# Side-chain requirements of a minibinder against a Streptomyces anti-sigma factor

The site on this Streptomyces anti-sigma factor poses a problem of mixed chemistry. Its helices and loops place aliphatic and aromatic side chains beside charged groups and exposed backbone. A binder must therefore cover nonpolar surface while leaving the neighbouring polar atoms either a partner or access to water.

The target sequence was: MGSSGEAGTLSASPGPPTSALRVLPLTDRPGWQAAGEVSLLTRPAWEQALCHLARSDEETCHLELSAVTFVEVAGVSALAMTAQGIPQGRRIVIEEPPAALRRVLDLFWPGLLTVEVMGR

The starting design, a helical minibinder of 91 residues, was: GMTREELEAERRRLKYRRDLAKEAMVINKEQEEGNAALRRYAEESGKMTPELRRAFDEMAAIHKSFEKGSKRALQQAIDRLAEVEAMLAAL

Modelled complex:
């Protein structure tokens, strides 16, 4: 199962499109935390975070998503493709993601050994 | 062939996958509809650019691929579940 990666999607807001995603390093473990929405407008910030995860020398890197309120399915695809590309023996631990992220991963990438989802 | 215990475990797994596929279809459809509305807004407000149009086109293609994949996953689970139920009934 595979899907092409794609630029993000505009917000579902009825007015002018707005969307924000803040990505900051975690302070107590290797990895990053994100807050906001993963969408068309925020795709560059999301891809930068994924690039950092892919380039990490750490055996385990964390992606903390408890403050992420929306994830476009294309963003889940990009995460899965990144995880498929990291070396064996490395893991990405996804913490507290939106339900949509877990559901899409479980359906389309059920054998993705480099990803562990923690929380919801 | 499979034991009763193995068939019952497979039935549980297939029901889970069936439900995942249904949920994925709802998620994908809601996002597809939301993106279509935003595309229409961009067109009517004069804010569409060639770059933004390309992004909407690419996203629409991703949503169609997800639609096809989730429908296929749903049908496969339904078909296999019917087989497993028949095997259980024959025990």
């Amino acid at each position: 199962m595979g899907s092409s990666g794609e630029a993000g999607t505009l917000s579902a807001s009825p007015g002018p499109p707005t969307s924000a995603l803040r990505v900051l390093p975690l302070t107590d473990r290797p990895g990053w935390q994100a807050a906001g929405e993963v969408s068309l407008l925020t795709r560059p910030a999301w891809e930068q975070a994924l690039c950092h995860l892919a380039r990490s020398d750490e055996e385990t890197c964390h992606l903390e998503l408890s403050a992420v309120t929306f994830v476009e399915v294309a963003g889940v695809s990009a995460l899965a493709m990144t995880a498929q590309g990291i070396p064996q023996g490395r893991r990405i631990v996804i913490e507290e993601p939106p339900a949509a992220l877990r559901r899409v991963l479980d359906l389309f990438w059920p054998g993705l050994l480099t990803v562990e989802v923690m929380g919801r | 062939g499979m034991t009763r215990e193995e068939l019952e475990a497979e039935r549980r797994r297939l029901k889970y996958r069936r439900d995942l596929a249904k949920e994925a279809m709802v998620i994908n459809k809601e996002q597809e509809e939301g993106n279509a509305a935003l595309r229409r807004y961009a067109e009517e407000s004069g804010k569409m650019t060639p770059e933004l149009r390309r992004a909407f086109d690419e996203m629409a293609a991703i949503h169609k691929s997800f639609e096809k994949g989730s429908k296929r996953a749903l049908q496969q689970a339904i078909d296999r579940l019917a087989e497993v139920e028949a095997m259980l009934a024959a025990l």

Every structure and binding outcome described here was predicted by computation, and none was measured. Each variant was compared with the template, meaning the best design up to that point.

## 1. Arg17 to Lys

Changing binder Arg17 to Lys produced a large predicted loss. From helix 1, the arginine had hydrogen-bonded to the backbone of target Leu107, and the variant could not be placed reliably on the target. Since lysine keeps the charge, the reach and geometry of the guanidinium group probably mattered.

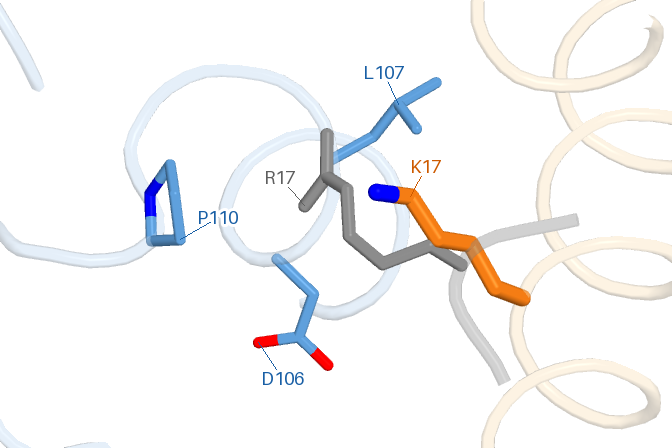
Binder Arg17 to Lys is shown near target Asp106, Leu107 and Pro110, with the old side chain gray, the new one orange and target residues blue. These views use one predicted model apiece and draw its polar contacts as dashes; the text goes by what most predictions agree on, which may be fewer bonds.

## 2. Leu38 to Trp and Ser70 to Tyr

With Leu38 changed to Trp and Ser70 to Tyr, the modelled interface deteriorated sharply. Binder Leu38, on helix 1, had grazed target Ser11, while Ser70, on helix 2, had lightly touched target Leu107 and Phe108. No dependable arrangement emerged with the larger rings. Crowding was plausible, but the pairing did not separate their effects.

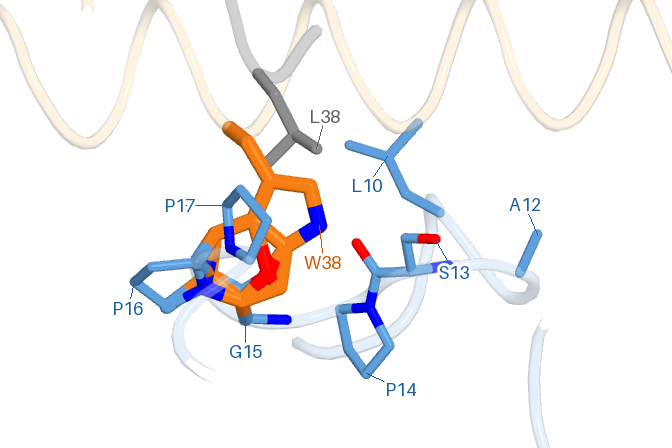
Binder Leu38 to Trp is shown beside target Leu10 and the stretch from Ala12 to Pro17.

## 3. Arg54 to Asn

The edit of Arg54 to Asn was predicted to be harmless, and the template was retained. Neither side chain at this helix 2 position kept contact with the target, which may explain why the charge was dispensable.

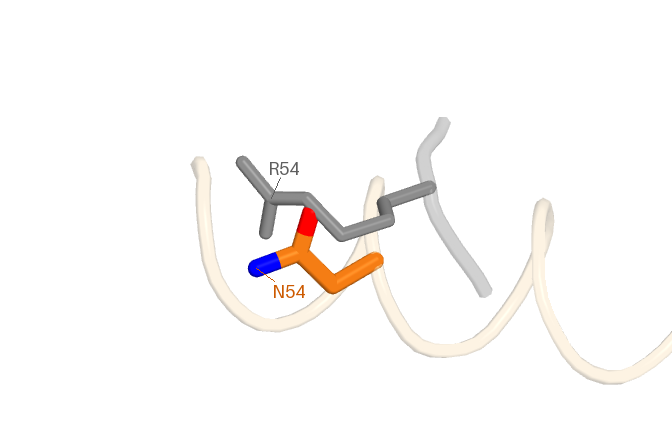
Binder Arg54 to Asn is shown with no target residue near enough to draw.

## 4. Glu23 to Arg

Converting Glu23 to Arg was predicted to be very harmful. The glutamate, on helix 1, had rested against target Arg103 and formed a salt bridge with it. The variant had no well-defined binding mode, consistent with repulsion between two positive side chains.

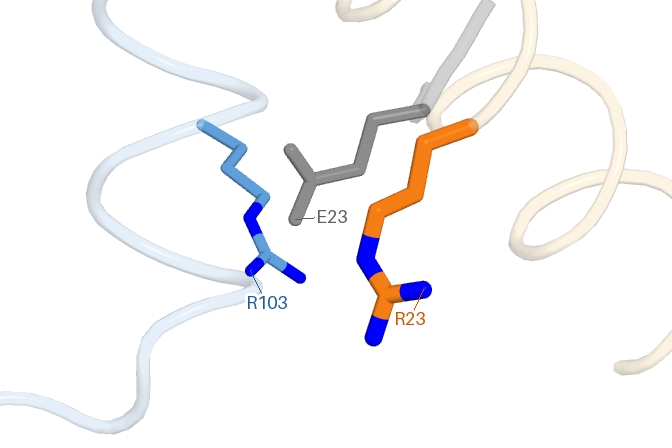
Binder Glu23 to Arg is shown opposite target Arg103.

## 5. Ile62 to Asn

Changing Ile62 to Asn brought a large predicted loss. This helix 2 isoleucine had covered target Ala74, whereas the variant's position on the target was uncertain. An amide is costly to remove from water, and the alanine's methyl group probably offered little in return.

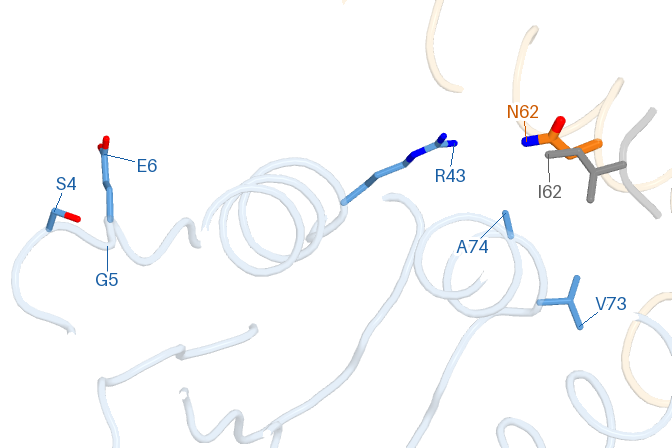
Binder Ile62 to Asn is shown with target residues including Arg43, Val73 and Ala74.

## 6. Ser70 to Trp

When Ser70 alone was changed to Trp, the modelled interface deteriorated severely. The serine had only brushed target Leu107 and Phe108, and no credible complex was obtained with tryptophan. There was probably too little room for a ring, a reading also compatible with the tyrosine of variant 2.

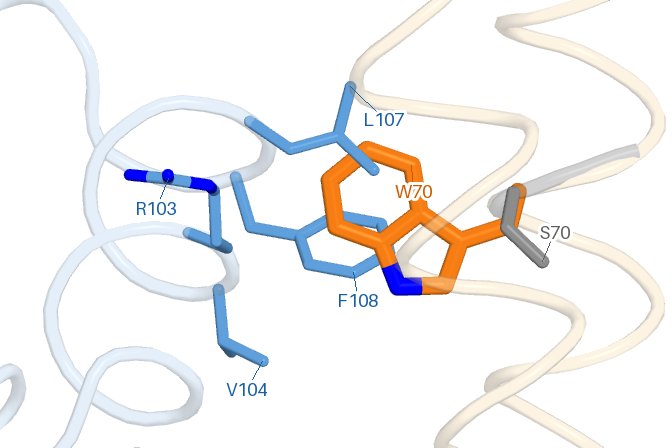
Binder Ser70 to Trp is superimposed on the template's bound position, near target Arg103, Val104, Leu107 and Phe108.

## 7. Glu23 to Gln and Tyr41 to Ala

Combining Glu23 to Gln with Tyr41 to Ala left the prediction essentially unchanged, and neither edit was kept. Binder Gln23 still lay against target Arg103, with a hydrogen bond replacing the salt bridge. Further along helix 1, Ala41 gave up the tyrosine's contacts with target Gly15 and Pro16. Read beside variant 4, this suggested that a neutral hydrogen-bond acceptor could serve at position 23, although the paired edits might have offset each other.

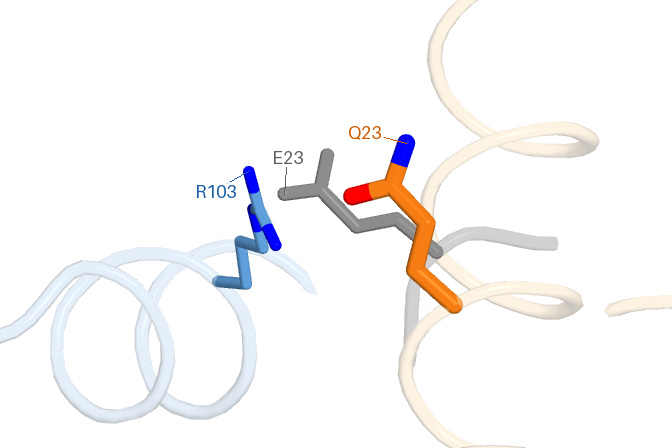
Binder Glu23 to Gln is shown beside target Arg103.

## 8. Ile27 to Arg and Ile62 to Leu

Together, Ile27 to Arg and Ile62 to Leu were predicted to be strongly harmful. The binder's isoleucines had contacted target Ala100 and Ala74, respectively, and the variant lacked a reliable placement. A positive charge on nonpolar surface near target Arg103 may have been responsible, but the altered branching at binder position 62 could also have contributed.

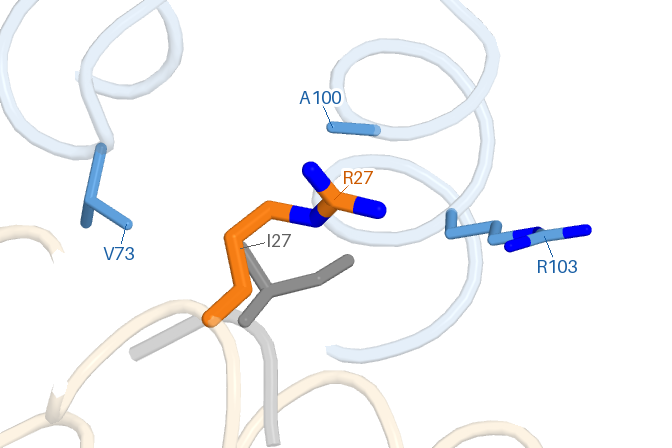
Binder Ile27 to Arg is shown with target Val73, Ala100 and Arg103.

## 9. Ile62 to Phe

Changing Ile62 to Phe produced a large predicted gain, and this variant became the template. Where isoleucine had reached only target Ala74, the ring also covered Val73 and Ser77 on the same target helix. Broader nonpolar coverage was the likely cause, in keeping with the poor result for asparagine here.

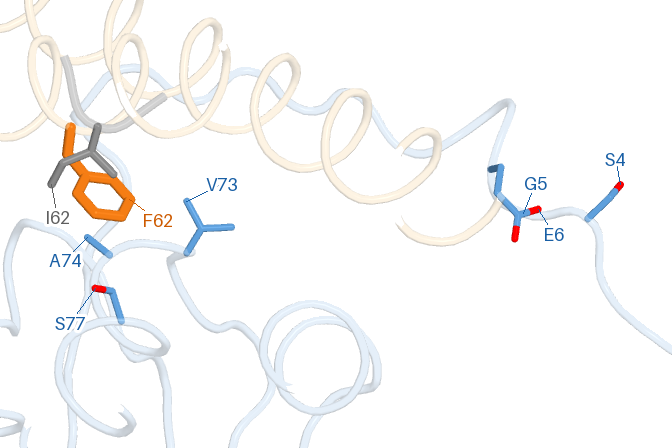
Binder Ile62 to Phe is shown with target residues including Val73, Ala74 and Ser77.

## 10. Ala21 to Ile

The edit of Ala21 to Ile caused a large predicted loss relative to the new template. The helix 1 alanine had sat against target Leu107, and with isoleucine no trustworthy binding mode remained. The methyl group apparently occupied a space too tight for a branched side chain.

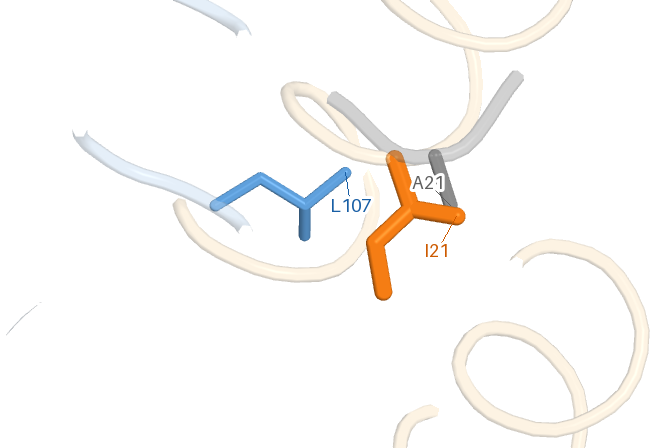
Binder Ala21 to Ile is shown next to target Leu107.

## 11. Tyr16 to Ala

On changing Tyr16 to Ala, the modelled interface deteriorated greatly. The tyrosine had hydrogen-bonded from helix 1 to target Asp106, whereas alanine made no lasting contact. Binder Leu20 also lost its contact with target Leu107, although binder Gln31 gained one with target Val73. The tyrosine may thus have helped to seat this part of the helix.

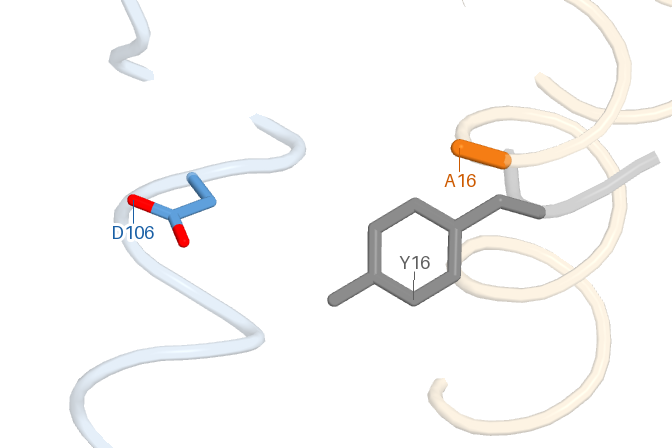
Binder Tyr16 to Ala is shown near target Asp106.

## 12. Ile27 to Leu

Converting Ile27 to Leu was predicted to be helpful, and the edit joined Phe62 in the template. The contact made by this helix 1 residue moved from target Ala100 to Val73, which binder Phe62 also touched. Because the two side chains are isomers, the benefit probably came from shape, with leucine branching further from the backbone.

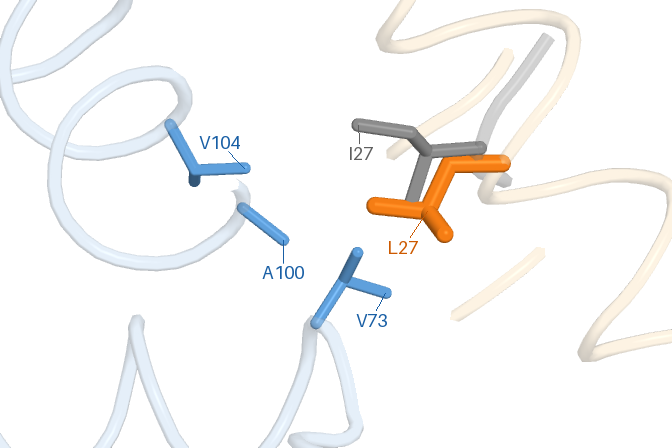
Binder Ile27 to Leu is shown among target Val73, Ala100 and Val104.

## 13. Glu58 to Asp

Changing Glu58 to Asp made no appreciable predicted difference, and the edit was not adopted. The shorter helix 2 side chain lost the salt bridge to target Arg43, and binder His63 lost its hydrogen bond to target Glu72. Meanwhile, binder Leu38 and Ala55 gained contacts with target Pro17 and Leu40, respectively. Either these changes balanced or the polar links contributed little.

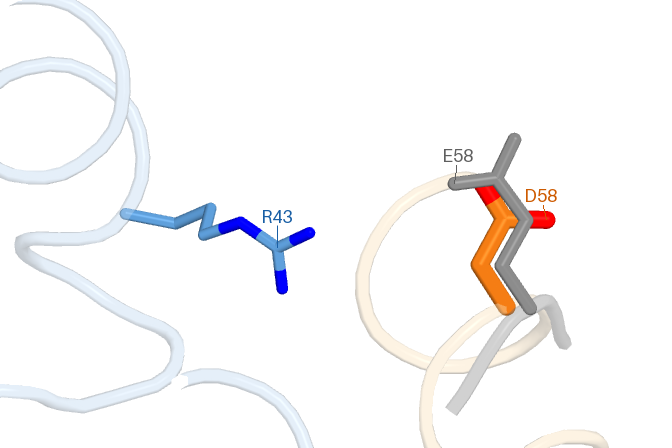
Binder Glu58 to Asp is shown with target Arg43.

## 14. Ala24 to Leu and Ala42 to Phe

With Ala24 changed to Leu and Ala42 to Phe, the modelled interface improved, and both helix 1 edits entered the template. Binder Ala24 had scarcely reached target Leu107, whereas leucine nestled against target Arg103, Val104 and Leu107. Binder position 42, previously without a stable partner, now met target Leu41.

Elsewhere, binder Tyr16 settled against target Asp106, and binder Leu38 and Tyr41 against target Pro17, while the hydrogen bond from binder His63 to target Glu72 disappeared. Added nonpolar contact probably explained the gain, but neither edit was tested alone.

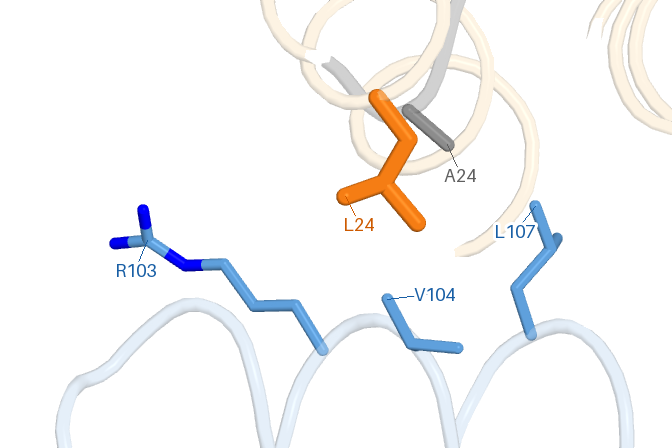
Binder Ala24 to Leu is shown with target Arg103, Val104 and Leu107.

## 15. Ala21 to Val

The edit of Ala21 to Val was predicted to be very harmful. Valine still touched target Leu107, but binder Tyr16 lost both its packing and its hydrogen bond with target Asp106. Binder Arg17 now leaned on target Leu107 without bonding to its backbone. As with isoleucine, extra bulk seemed to blame, perhaps by wedging the neighbouring polar pairs apart.

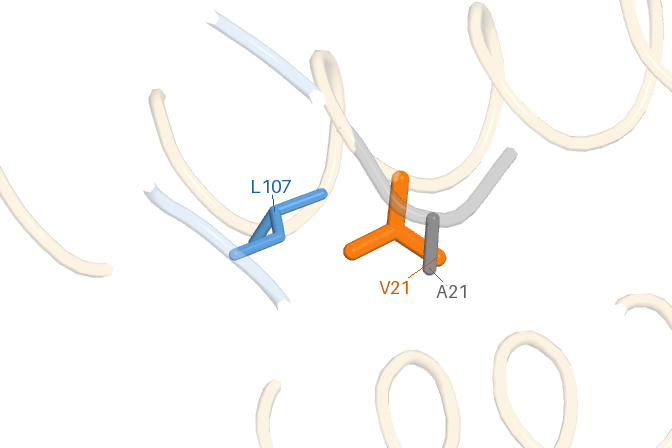
Binder Ala21 to Val is shown beside target Leu107.

## 16. Leu20 to Met and Phe66 to Lys

Pairing Leu20 to Met with Phe66 to Lys gave a large predicted loss. Binder Leu20 had lain across target Arg103, Asp106 and Leu107, while Phe66, on helix 2, had covered target Val73, Val104 and Phe108. The variant yielded no convincing complex. Placing a charge in that nonpolar cluster seemed the likelier cause, though a contribution from methionine could not be excluded.

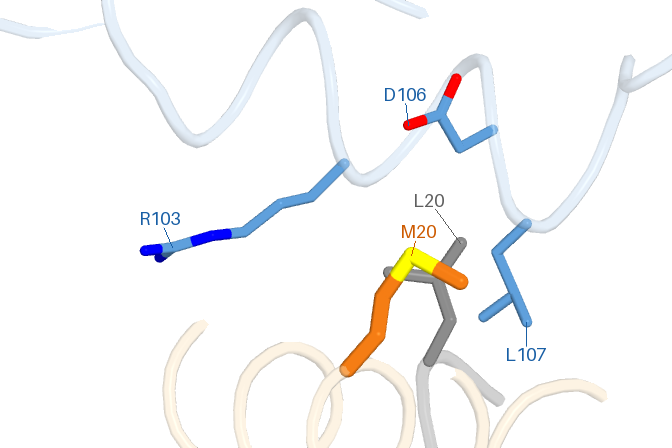
Binder Leu20 to Met is shown with target Arg103, Asp106 and Leu107.

## 17. Pro50 to Ala

Changing Pro50 to Ala was predicted to be neutral, so the template stood. Neither residue engaged the target from this helix 2 position. The salt bridge between binder Glu58 and target Arg43 vanished, again without evident cost.

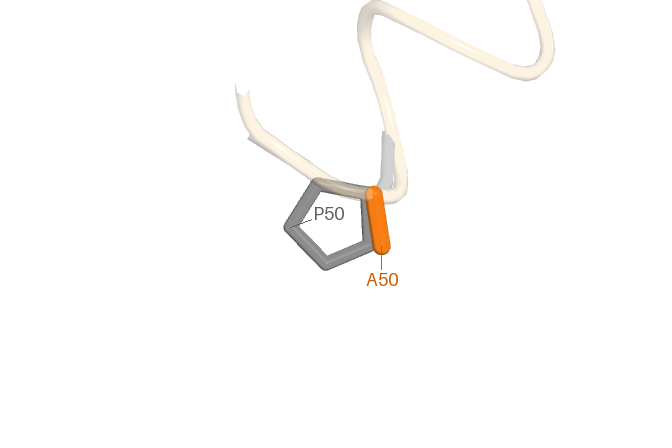
Binder Pro50 to Ala is shown without target residues, none being close enough to draw.

## The best design and what the target favours

The best design was variant 14, which carried Ala24 to Leu, Ile27 to Leu, Ala42 to Phe and Ile62 to Phe. It showed a large predicted gain over the start, with a confidently modelled interface.

Its sequence was: GMTREELEAERRRLKYRRDLAKELMVLNKEQEEGNAALRRYFEESGKMTPELRRAFDEMAAFHKSFEKGSKRALQQAIDRLAEVEAMLAAL

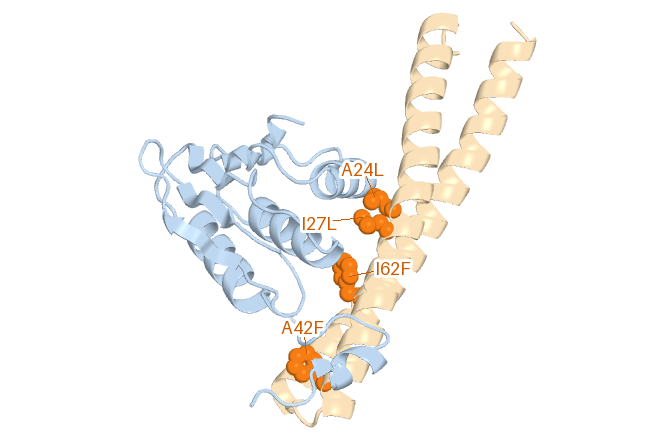
The final complex is shown with the target pale blue, the binder pale orange and side chains that differ from the start as orange spheres.

The predictions favoured a nonpolar centre, with binder Leu27, Phe62 and Phe66 gathered around target Val73, and binder Leu20 and Leu24 against target Arg103 and Leu107. Evidence was most direct for an aromatic ring at position 62 and leucine at 27. Leu24 and the outlying Phe42 were supported only as a pair.

Around this centre, they favoured hydrogen bonds from binder Tyr16 to target Asp106 and from binder Arg17 to the backbone of target Leu107, with glutamate, or possibly glutamine, at position 23 facing target Arg103. Binder Gln31 and Asn35 also formed hydrogen bonds along target Val71 to Val73, but were never varied. Binder positions 50, 54 and 58 tolerated the edits tried.

The predictions argued against enlarging binder Ala21 with a branched side chain, replacing Ser70 with a bulky ring, or placing a positive charge at 23 or a small polar residue at 62. Less directly, they also disfavoured positive charges at 27 and 66.